Tuning a minibinder against antibiotic biosynthesis monooxygenase

The target is antibiotic biosynthesis monooxygenase, possibly a single domain of it: MYSLQIEHQVRDFSMWRQAFDSDPLDRAGSGVRSFRIYRPVGDDYVMIELDFETQEAAVMFLARLEEEVWSSGGAAAPALVGTPETRIVEIVENTTVAW

The starting design is a 78-residue minibinder: SEDWTEDELVEAFARFRAEHGASLSRAGARDLALVAVFIRRGLALRRQPRNESAERLRQTFFRVGRALLRRLIEAHNQ

Here is the predicted structure of the unmutated complex.
């Protein structure tokens, strides 16, 4: 399993959330198996992890984000501020600690 | 060829874009732009090799870019 990690500032989280929820690239059809959205406490910054079975799927989705969503200016990413930072990571372990 | 080197891929991309880029459908133009993204990211990793993981990612960028450009050329020639 691999994860595409994305982080950037947003003008407004609710605006960002509406754009994210519109799912312009069809996350399921693009191979996203699960995702997590994080906000640093007290900040309009977002951090997202999108999980894929293969590195190829993660790379393809990243390229589609850059070309179809982020490069459109305000049309498809109206809440985006600045340039997103991205990283592709291997998920070595994902465990819930029993208590 | 079926198995472009990284430099051959860059050359094939540049040639295809120059010859056909302005006449592509919307979907074809998008696919060509995606190939450009993969080449750009692959070249960036090639300039600054860090470790085996970065080398695998570089290879993945070029592999996906190669496959996509090949499909785009094949579709255009139909």
């Amino acid at each position: 399993m691999y994860s595409l990690q994305i982080e950037h500032q947003v003008r407004d989280f609710s605006m960002w959330r509406q754009a994210f929820d519109s799912d312009p690239l069809d996350r399921a059809g693009s191979g996203v198996r699960s995702f997590r959205i994080y906000r640093p406490v007290g900040d309009d910054y977002v951090m997202i992890e999108l999980d894929f079975e293969t590195q190829e799927a993660a790379v393809m989705f990243l390229a589609r984000l850059e070309e179809e969503v982020w490069s459109s200016g305000g049309a498809a990413a109206p809440a985006l501020v600045g340039t997103p930072e991205t990283r592709i990571v291997e998920i070595v372990e994902n465990t819930t600690v029993a208590w | 060829s079926e198995d472009w080197t990284e430099d051959e891929l860059v050359e094939a991309f540049a040639r295809f874009r120059a010859e056909h880029g302005a006449s592509l459908s919307r979907a074809g133009a998008r696919d060509l732009a995606l190939v450009a993204v993969f080449i750009r990211r692959g070249l960036a990793l090639r300039r600054q090799p860090r470790n085996e993981s970065a080398e695998r990612l570089r290879q993945t960028f070029f592999r996906v870019g190669r496959a996509l450009l090949r499909r785009l050329i094949e579709a255009h020639n139909q």

Nothing here is measured in a lab: every structure and every verdict on a mutation is a computed prediction.

Problem. The starting design is the current lead. Its L57, on helix 3, packs against the target's Q55. How does L57K rate for predicted binding?

Solution. Harmful, most likely. The model cannot place the mutant on the target with confidence. Lysine trades a branched, nonpolar side chain for a flexible, charged one, which probably packs less well here.

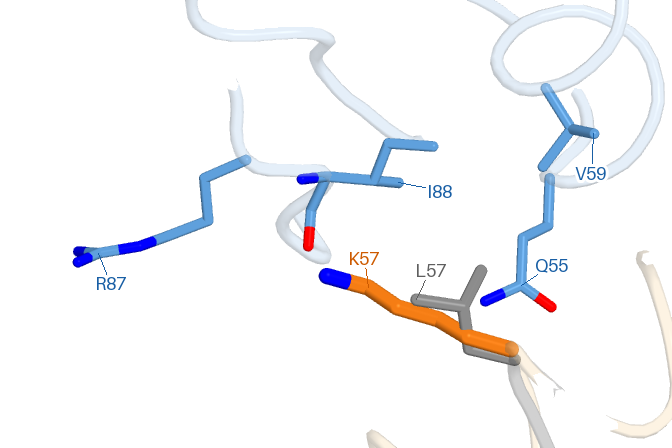
L57K, overlaid on the earlier pose, near target Q55, V59, R87 and I88, with the old side chain gray, the new one orange and target residues blue. The close-ups each come from a single predicted structure, whose polar contacts are dashed; the text follows the consensus of the predictions, so the two can differ.

Problem. The binder's R41, on helix 2, forms a salt bridge with the target's E66. Would ordering R41P be expected to give a better binder?

Solution. No, a worse one is predicted, and no reliable pose emerges. Proline cannot donate a hydrogen bond to E66, and its ring may also distort the helix at this point.

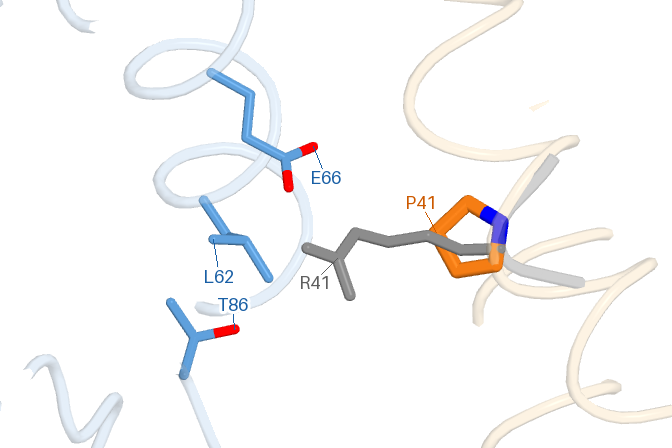
R41P, overlaid on the earlier pose, near target L62, E66 and T86.

Problem. R41T replaces the same arginine, the partner of the target's E66. Should this mutant be considered a downgrade from the current lead?

Solution. Yes, a predicted downgrade, with an uncertain binding pose. Threonine can form hydrogen bonds, but it is probably too short to reach the glutamate. Polarity alone does not seem to be enough.

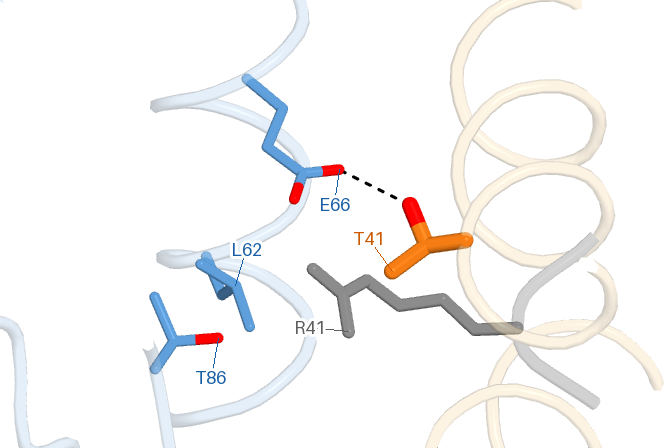
R41T near target L62, E66 and T86.

Problem. The neighboring R40, on the binder's helix 2, also makes a salt bridge to the target's E66. Rate R40Y as a change to predicted binding.

Solution. Probably harmful. The mutant settles into no dependable pose. Tyrosine removes a positive charge beside an acidic part of the target, and its stiff ring may be a poor substitute for arginine's flexible reach.

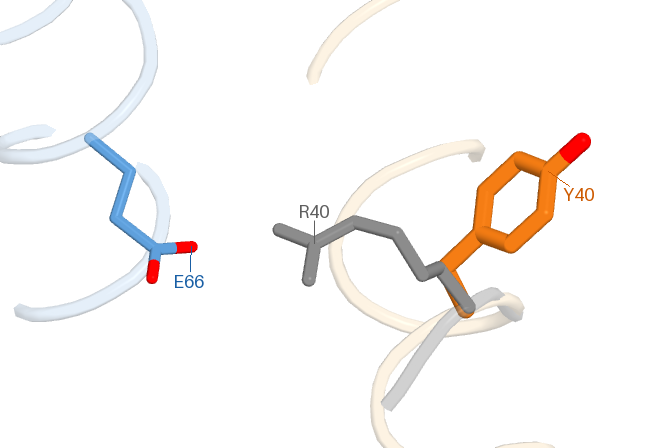
R40Y, overlaid on the earlier pose, near target E66.

Problem. The binder's R30, earlier in helix 2, rests against the target's E68 and forms a salt bridge with it. Is R30D expected to make a better binder?

Solution. No, it is predicted to be worse, and its position on the target is unresolved. Reversing the charge likely turns an attraction to E68 into a repulsion, while the shorter side chain offers less packing.

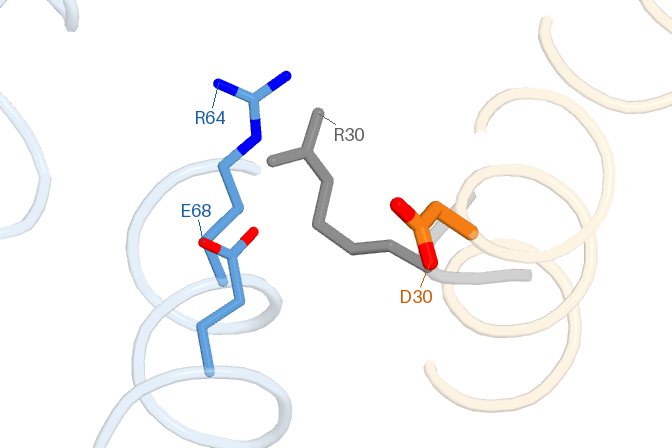
R30D near target R64 and E68.

Problem. The binder's V64, on helix 3, packs against the target's E56. Does V64A count as a downgrade?

Solution. No, it is a predicted upgrade, and this mutant becomes the current lead. A64 has no consistent contact with the target, but contacts appear elsewhere: the binder's R41 hydrogen-bonds to target T86, and its L57 packs against target I88. The smaller side chain may let the binder settle more comfortably. Alanine also suits a helix better than valine does.

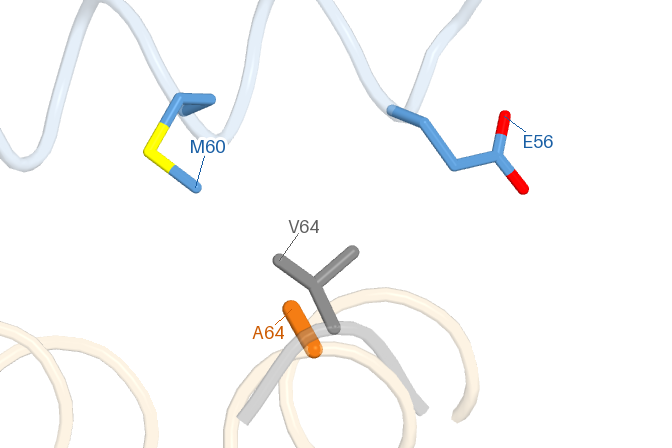
V64A near target E56 and M60.

Problem. On the binder's helix 3, T60 hydrogen-bonds to the target's Q55 and packs against Q55, E56 and V59. Beside it, F61 lies against the target's V59. How does T60D/F61Y rate?

Solution. Very harmful, by the prediction, with no trustworthy pose. Aspartate would put a negative charge near E56 and remove threonine's methyl group, while tyrosine adds a hydroxyl near a nonpolar contact. This mutant alone cannot divide the loss between them.

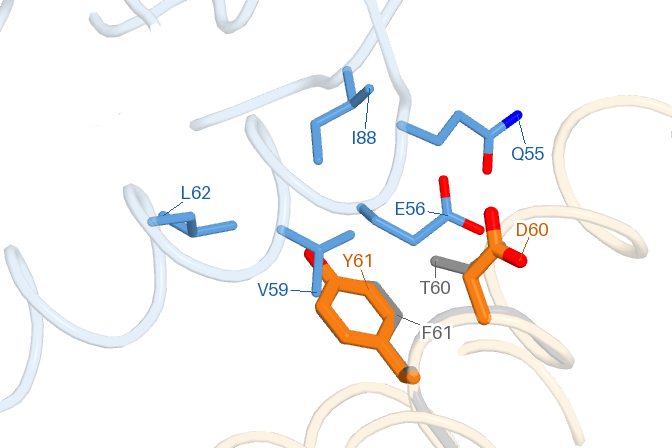
T60D/F61Y, overlaid on the earlier pose, near target Q55, E56, V59, L62 and I88.

Problem. The binder's L34, on helix 2, packs against the target's A63, R64 and E67. Would L34Y be worth ordering as a better binder?

Solution. No, the prediction is for a worse one. Y34 keeps those contacts, reaches the target's M60 and adds a hydrogen bond to its E68, so the contacts do not explain the loss. The large ring may hold the helices in a less favorable arrangement. More contacts need not mean a better fit.

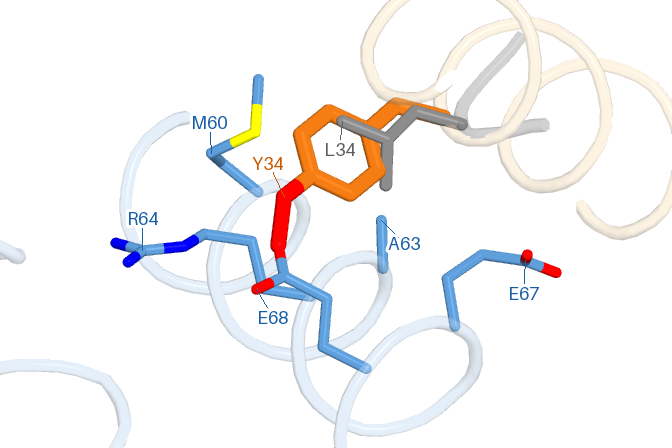
L34Y near target M60, A63, R64, E67 and E68.

Problem. The binder's A33, on helix 2, sits against the target's E67. Its R41 now packs on target L62 as well as pairing with E66 and hydrogen-bonding to T86. Is A33N/R41M a step down from the current lead?

Solution. Yes, a large predicted step down, and the model finds no convincing placement. Methionine has length but cannot replace arginine's polar bonds, and asparagine is less favorable in a helix than alanine. Either or both could be responsible.

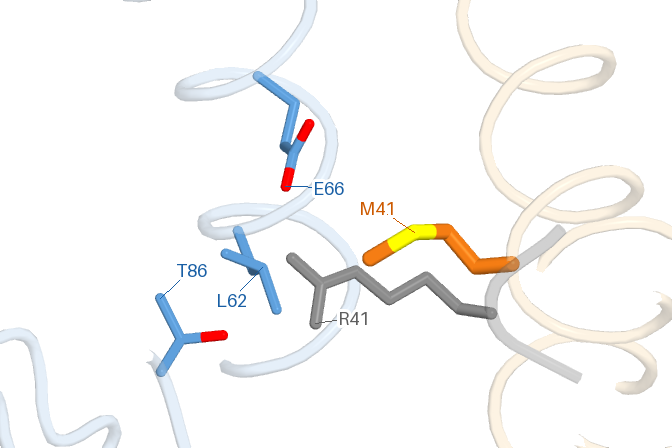
R41M, from A33N/R41M, near target L62, E66 and T86.

Problem. L34V shortens the binder's leucine that lies against the target's A63, R64 and E67. Rate its effect on predicted binding.

Solution. Strongly harmful, most likely. With no reliable pose, there are no new contacts to inspect. One possibility is that, among its present neighbors, the shorter valine cannot get close enough to the target helix.

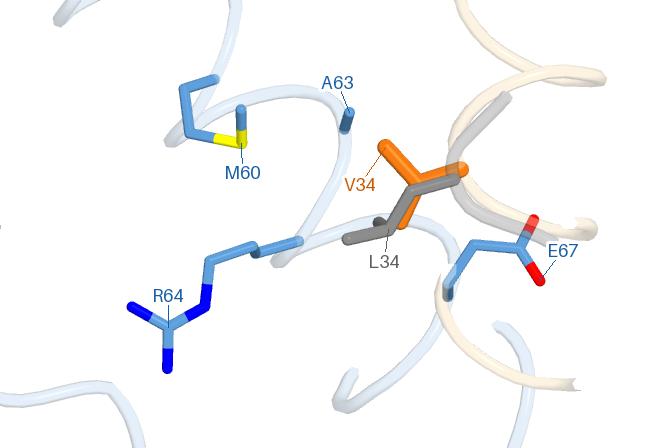
L34V near target M60, A63, R64 and E67.

Problem. The binder's F38, on helix 2, covers a nonpolar patch formed by the target's V59, M60 and A63. Would F38L be expected to give a better binder?

Solution. Yes, a better binder is predicted, and F38L is carried forward with V64A. Leucine touches the same target residues. It keeps the hydrophobic character with less bulk, which may suit this patch better than a rigid aromatic ring.

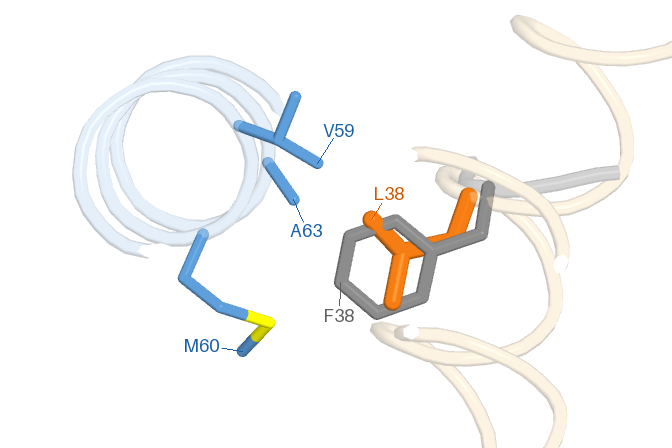
F38L near target V59, M60 and A63.

Problem. L34Y/R41V changes both the binder's leucine against target A63, R64 and E67 and its arginine against target L62, E66 and T86. Should it be considered a downgrade?

Solution. Yes, a severe predicted downgrade, without a credible pose. L34Y was already unfavorable alone in an earlier lead, and valine cannot hydrogen-bond to E66. Both plausibly contribute, but their shares are unknown.

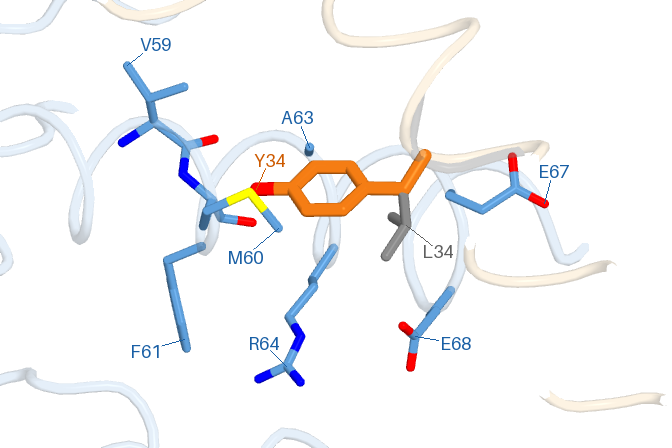
L34Y, from L34Y/R41V, overlaid on the earlier pose, near target V59, M60, F61, A63, R64, E67 and E68.

Problem. R41A cuts the binder's contact with target L62, E66 and T86 back to a methyl side chain. How does it rate?

Solution. Harmful, most likely. The binder adopts a different modelled pose, in which A41 only grazes the target's V59, M60 and A63. This suggests that a polar link from position 41 to E66 helps fix where the binder sits.

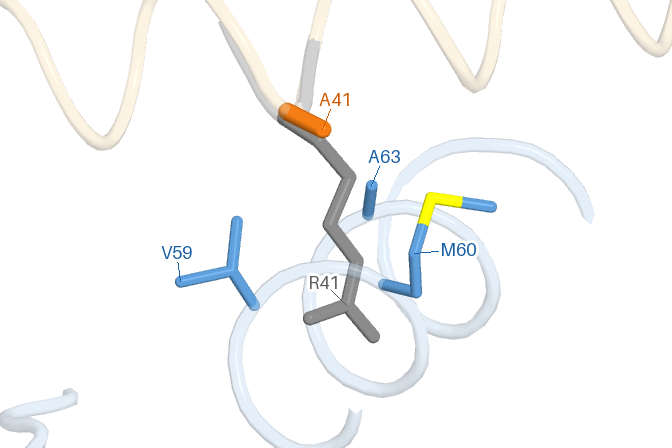
R41A, with the old binder overlaid on the new pose, near target V59, M60 and A63.

Problem. The binder's R63, on helix 3, forms a salt bridge with the target's E56. Would ordering R63G give a better binder?

Solution. No, an equivalent one is predicted, so the current lead stays. G63 makes no lasting contact with the target. The lost salt bridge apparently contributes little, as is common when water competes for both charges.

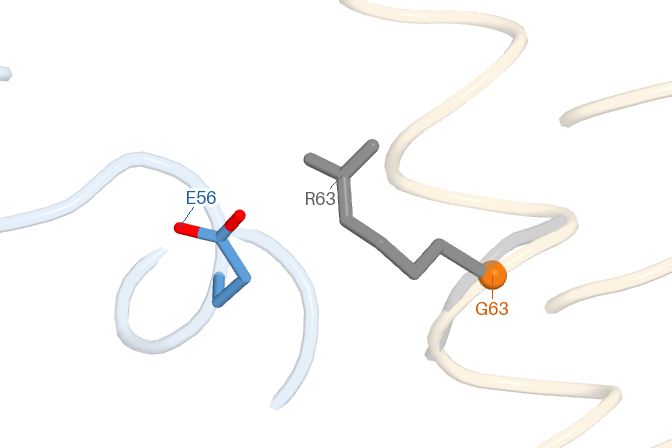
R63G near target E56.

Problem. A33P/R41H changes the binder's alanine against target E67 and its arginine against target L62, E66 and T86. Is this mutant a downgrade from the current lead?

Solution. No, it is a predicted upgrade, and both mutations join V64A and F38L. P33 still packs against E67. H41 packs against E66 and hydrogen-bonds to it, though the L62 and T86 contacts are gone. A full salt bridge therefore seems unnecessary if the side chain can reach E66 and donate a hydrogen bond. Proline may subtly reshape helix 2, but neither mutation is tested alone, so the credit belongs to the pair.

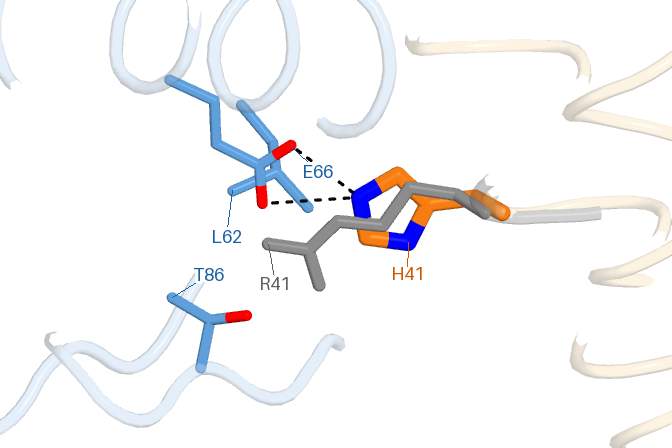
R41H, from A33P/R41H, near target L62, E66 and T86.

Problem. The binder's F61, on helix 3, packs against the target's V59. Rate F61Y on its own.

Solution. Neutral, most likely, and it is not carried forward. Y61 keeps the V59 contact, and the hydroxyl seems to make little difference. That points toward T60D as the trouble in T60D/F61Y, although the lead has changed since then.

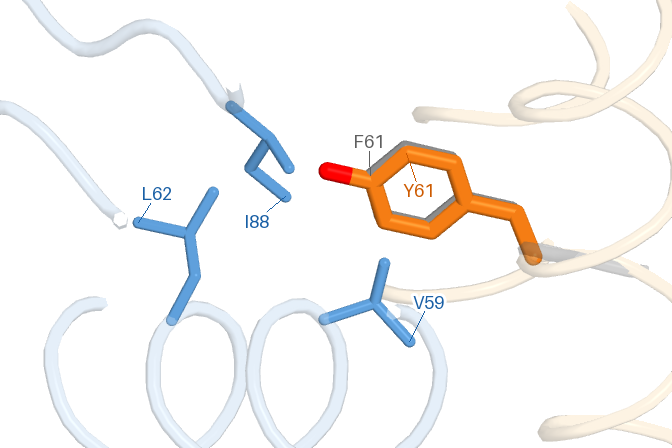
F61Y near target V59, L62 and I88.

Problem. The binder's L34 still packs against the target's A63, R64 and E67. Would L34V, made in the current lead, be expected to give a better binder?

Solution. Yes, a better binder is predicted, and it becomes the current lead. V34 keeps the same contacts, and the binder's D31 gains a salt bridge to the target's R64. The same mutation was strongly unfavorable before F38L and A33P/R41H. Those changes may let helix 2 sit so that a shorter side chain fits, though which of them matters is unknown. A mutation's effect can depend on its neighbors.

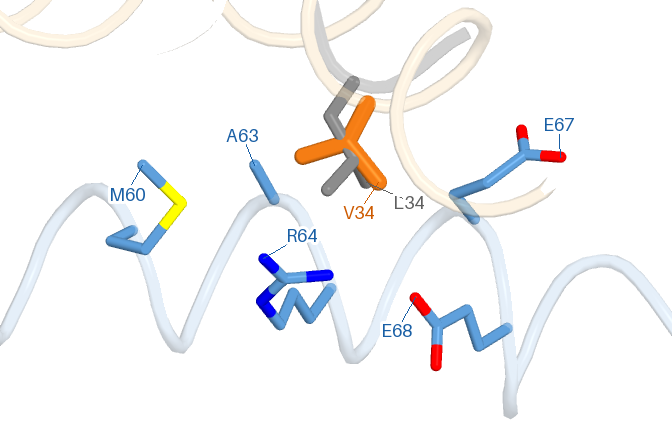
L34V near target M60, A63, R64, E67 and E68.

The best design overall is A33P/L34V/F38L/R41H/V64A, with a confidently modelled interface and predicted binding far better than the start's: SEDWTEDELVEAFARFRAEHGASLSRAGARDLPVVAVLIRHGLALRRQPRNESAERLRQTFFRAGRALLRRLIEAHNQ

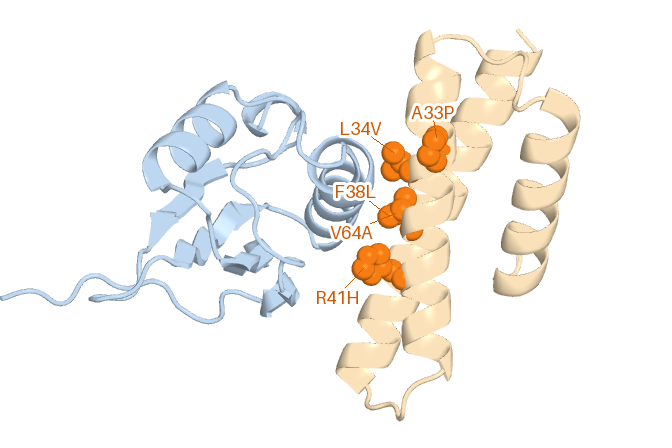
The final complex, with the target pale blue, the binder pale orange and the side chains that differ from the start as orange spheres.

The predictions favor a binder that lays helices 2 and 3 along the target's helical stretch from Q55 to E68. At the center, target V59, M60 and A63 suit nonpolar side chains of moderate size. The binder supplies L38 and V37, supported by F61 and L68, and tyrosine serves about as well at 61. Binder position 34 does best with valine once P33, L38 and H41 are present, and with leucine rather than valine in the earlier setting. Tyrosine there is disfavored.

Around that center, the predictions favor keeping the binder's R30 for target E68, and a hydrogen-bond donor at binder position 41 that reaches target E66, either arginine or, alongside P33, histidine. The binder's D31 pairs with target R64 in the final design. On helix 3, they favor leucine at 57 against target Q55, a small residue at 64, and probably threonine at 60, while the binder's R63 appears dispensable. The changes to avoid are acidic side chains facing the target's glutamates, lysine at 57, tyrosine at 40, and short or nonpolar side chains at 41.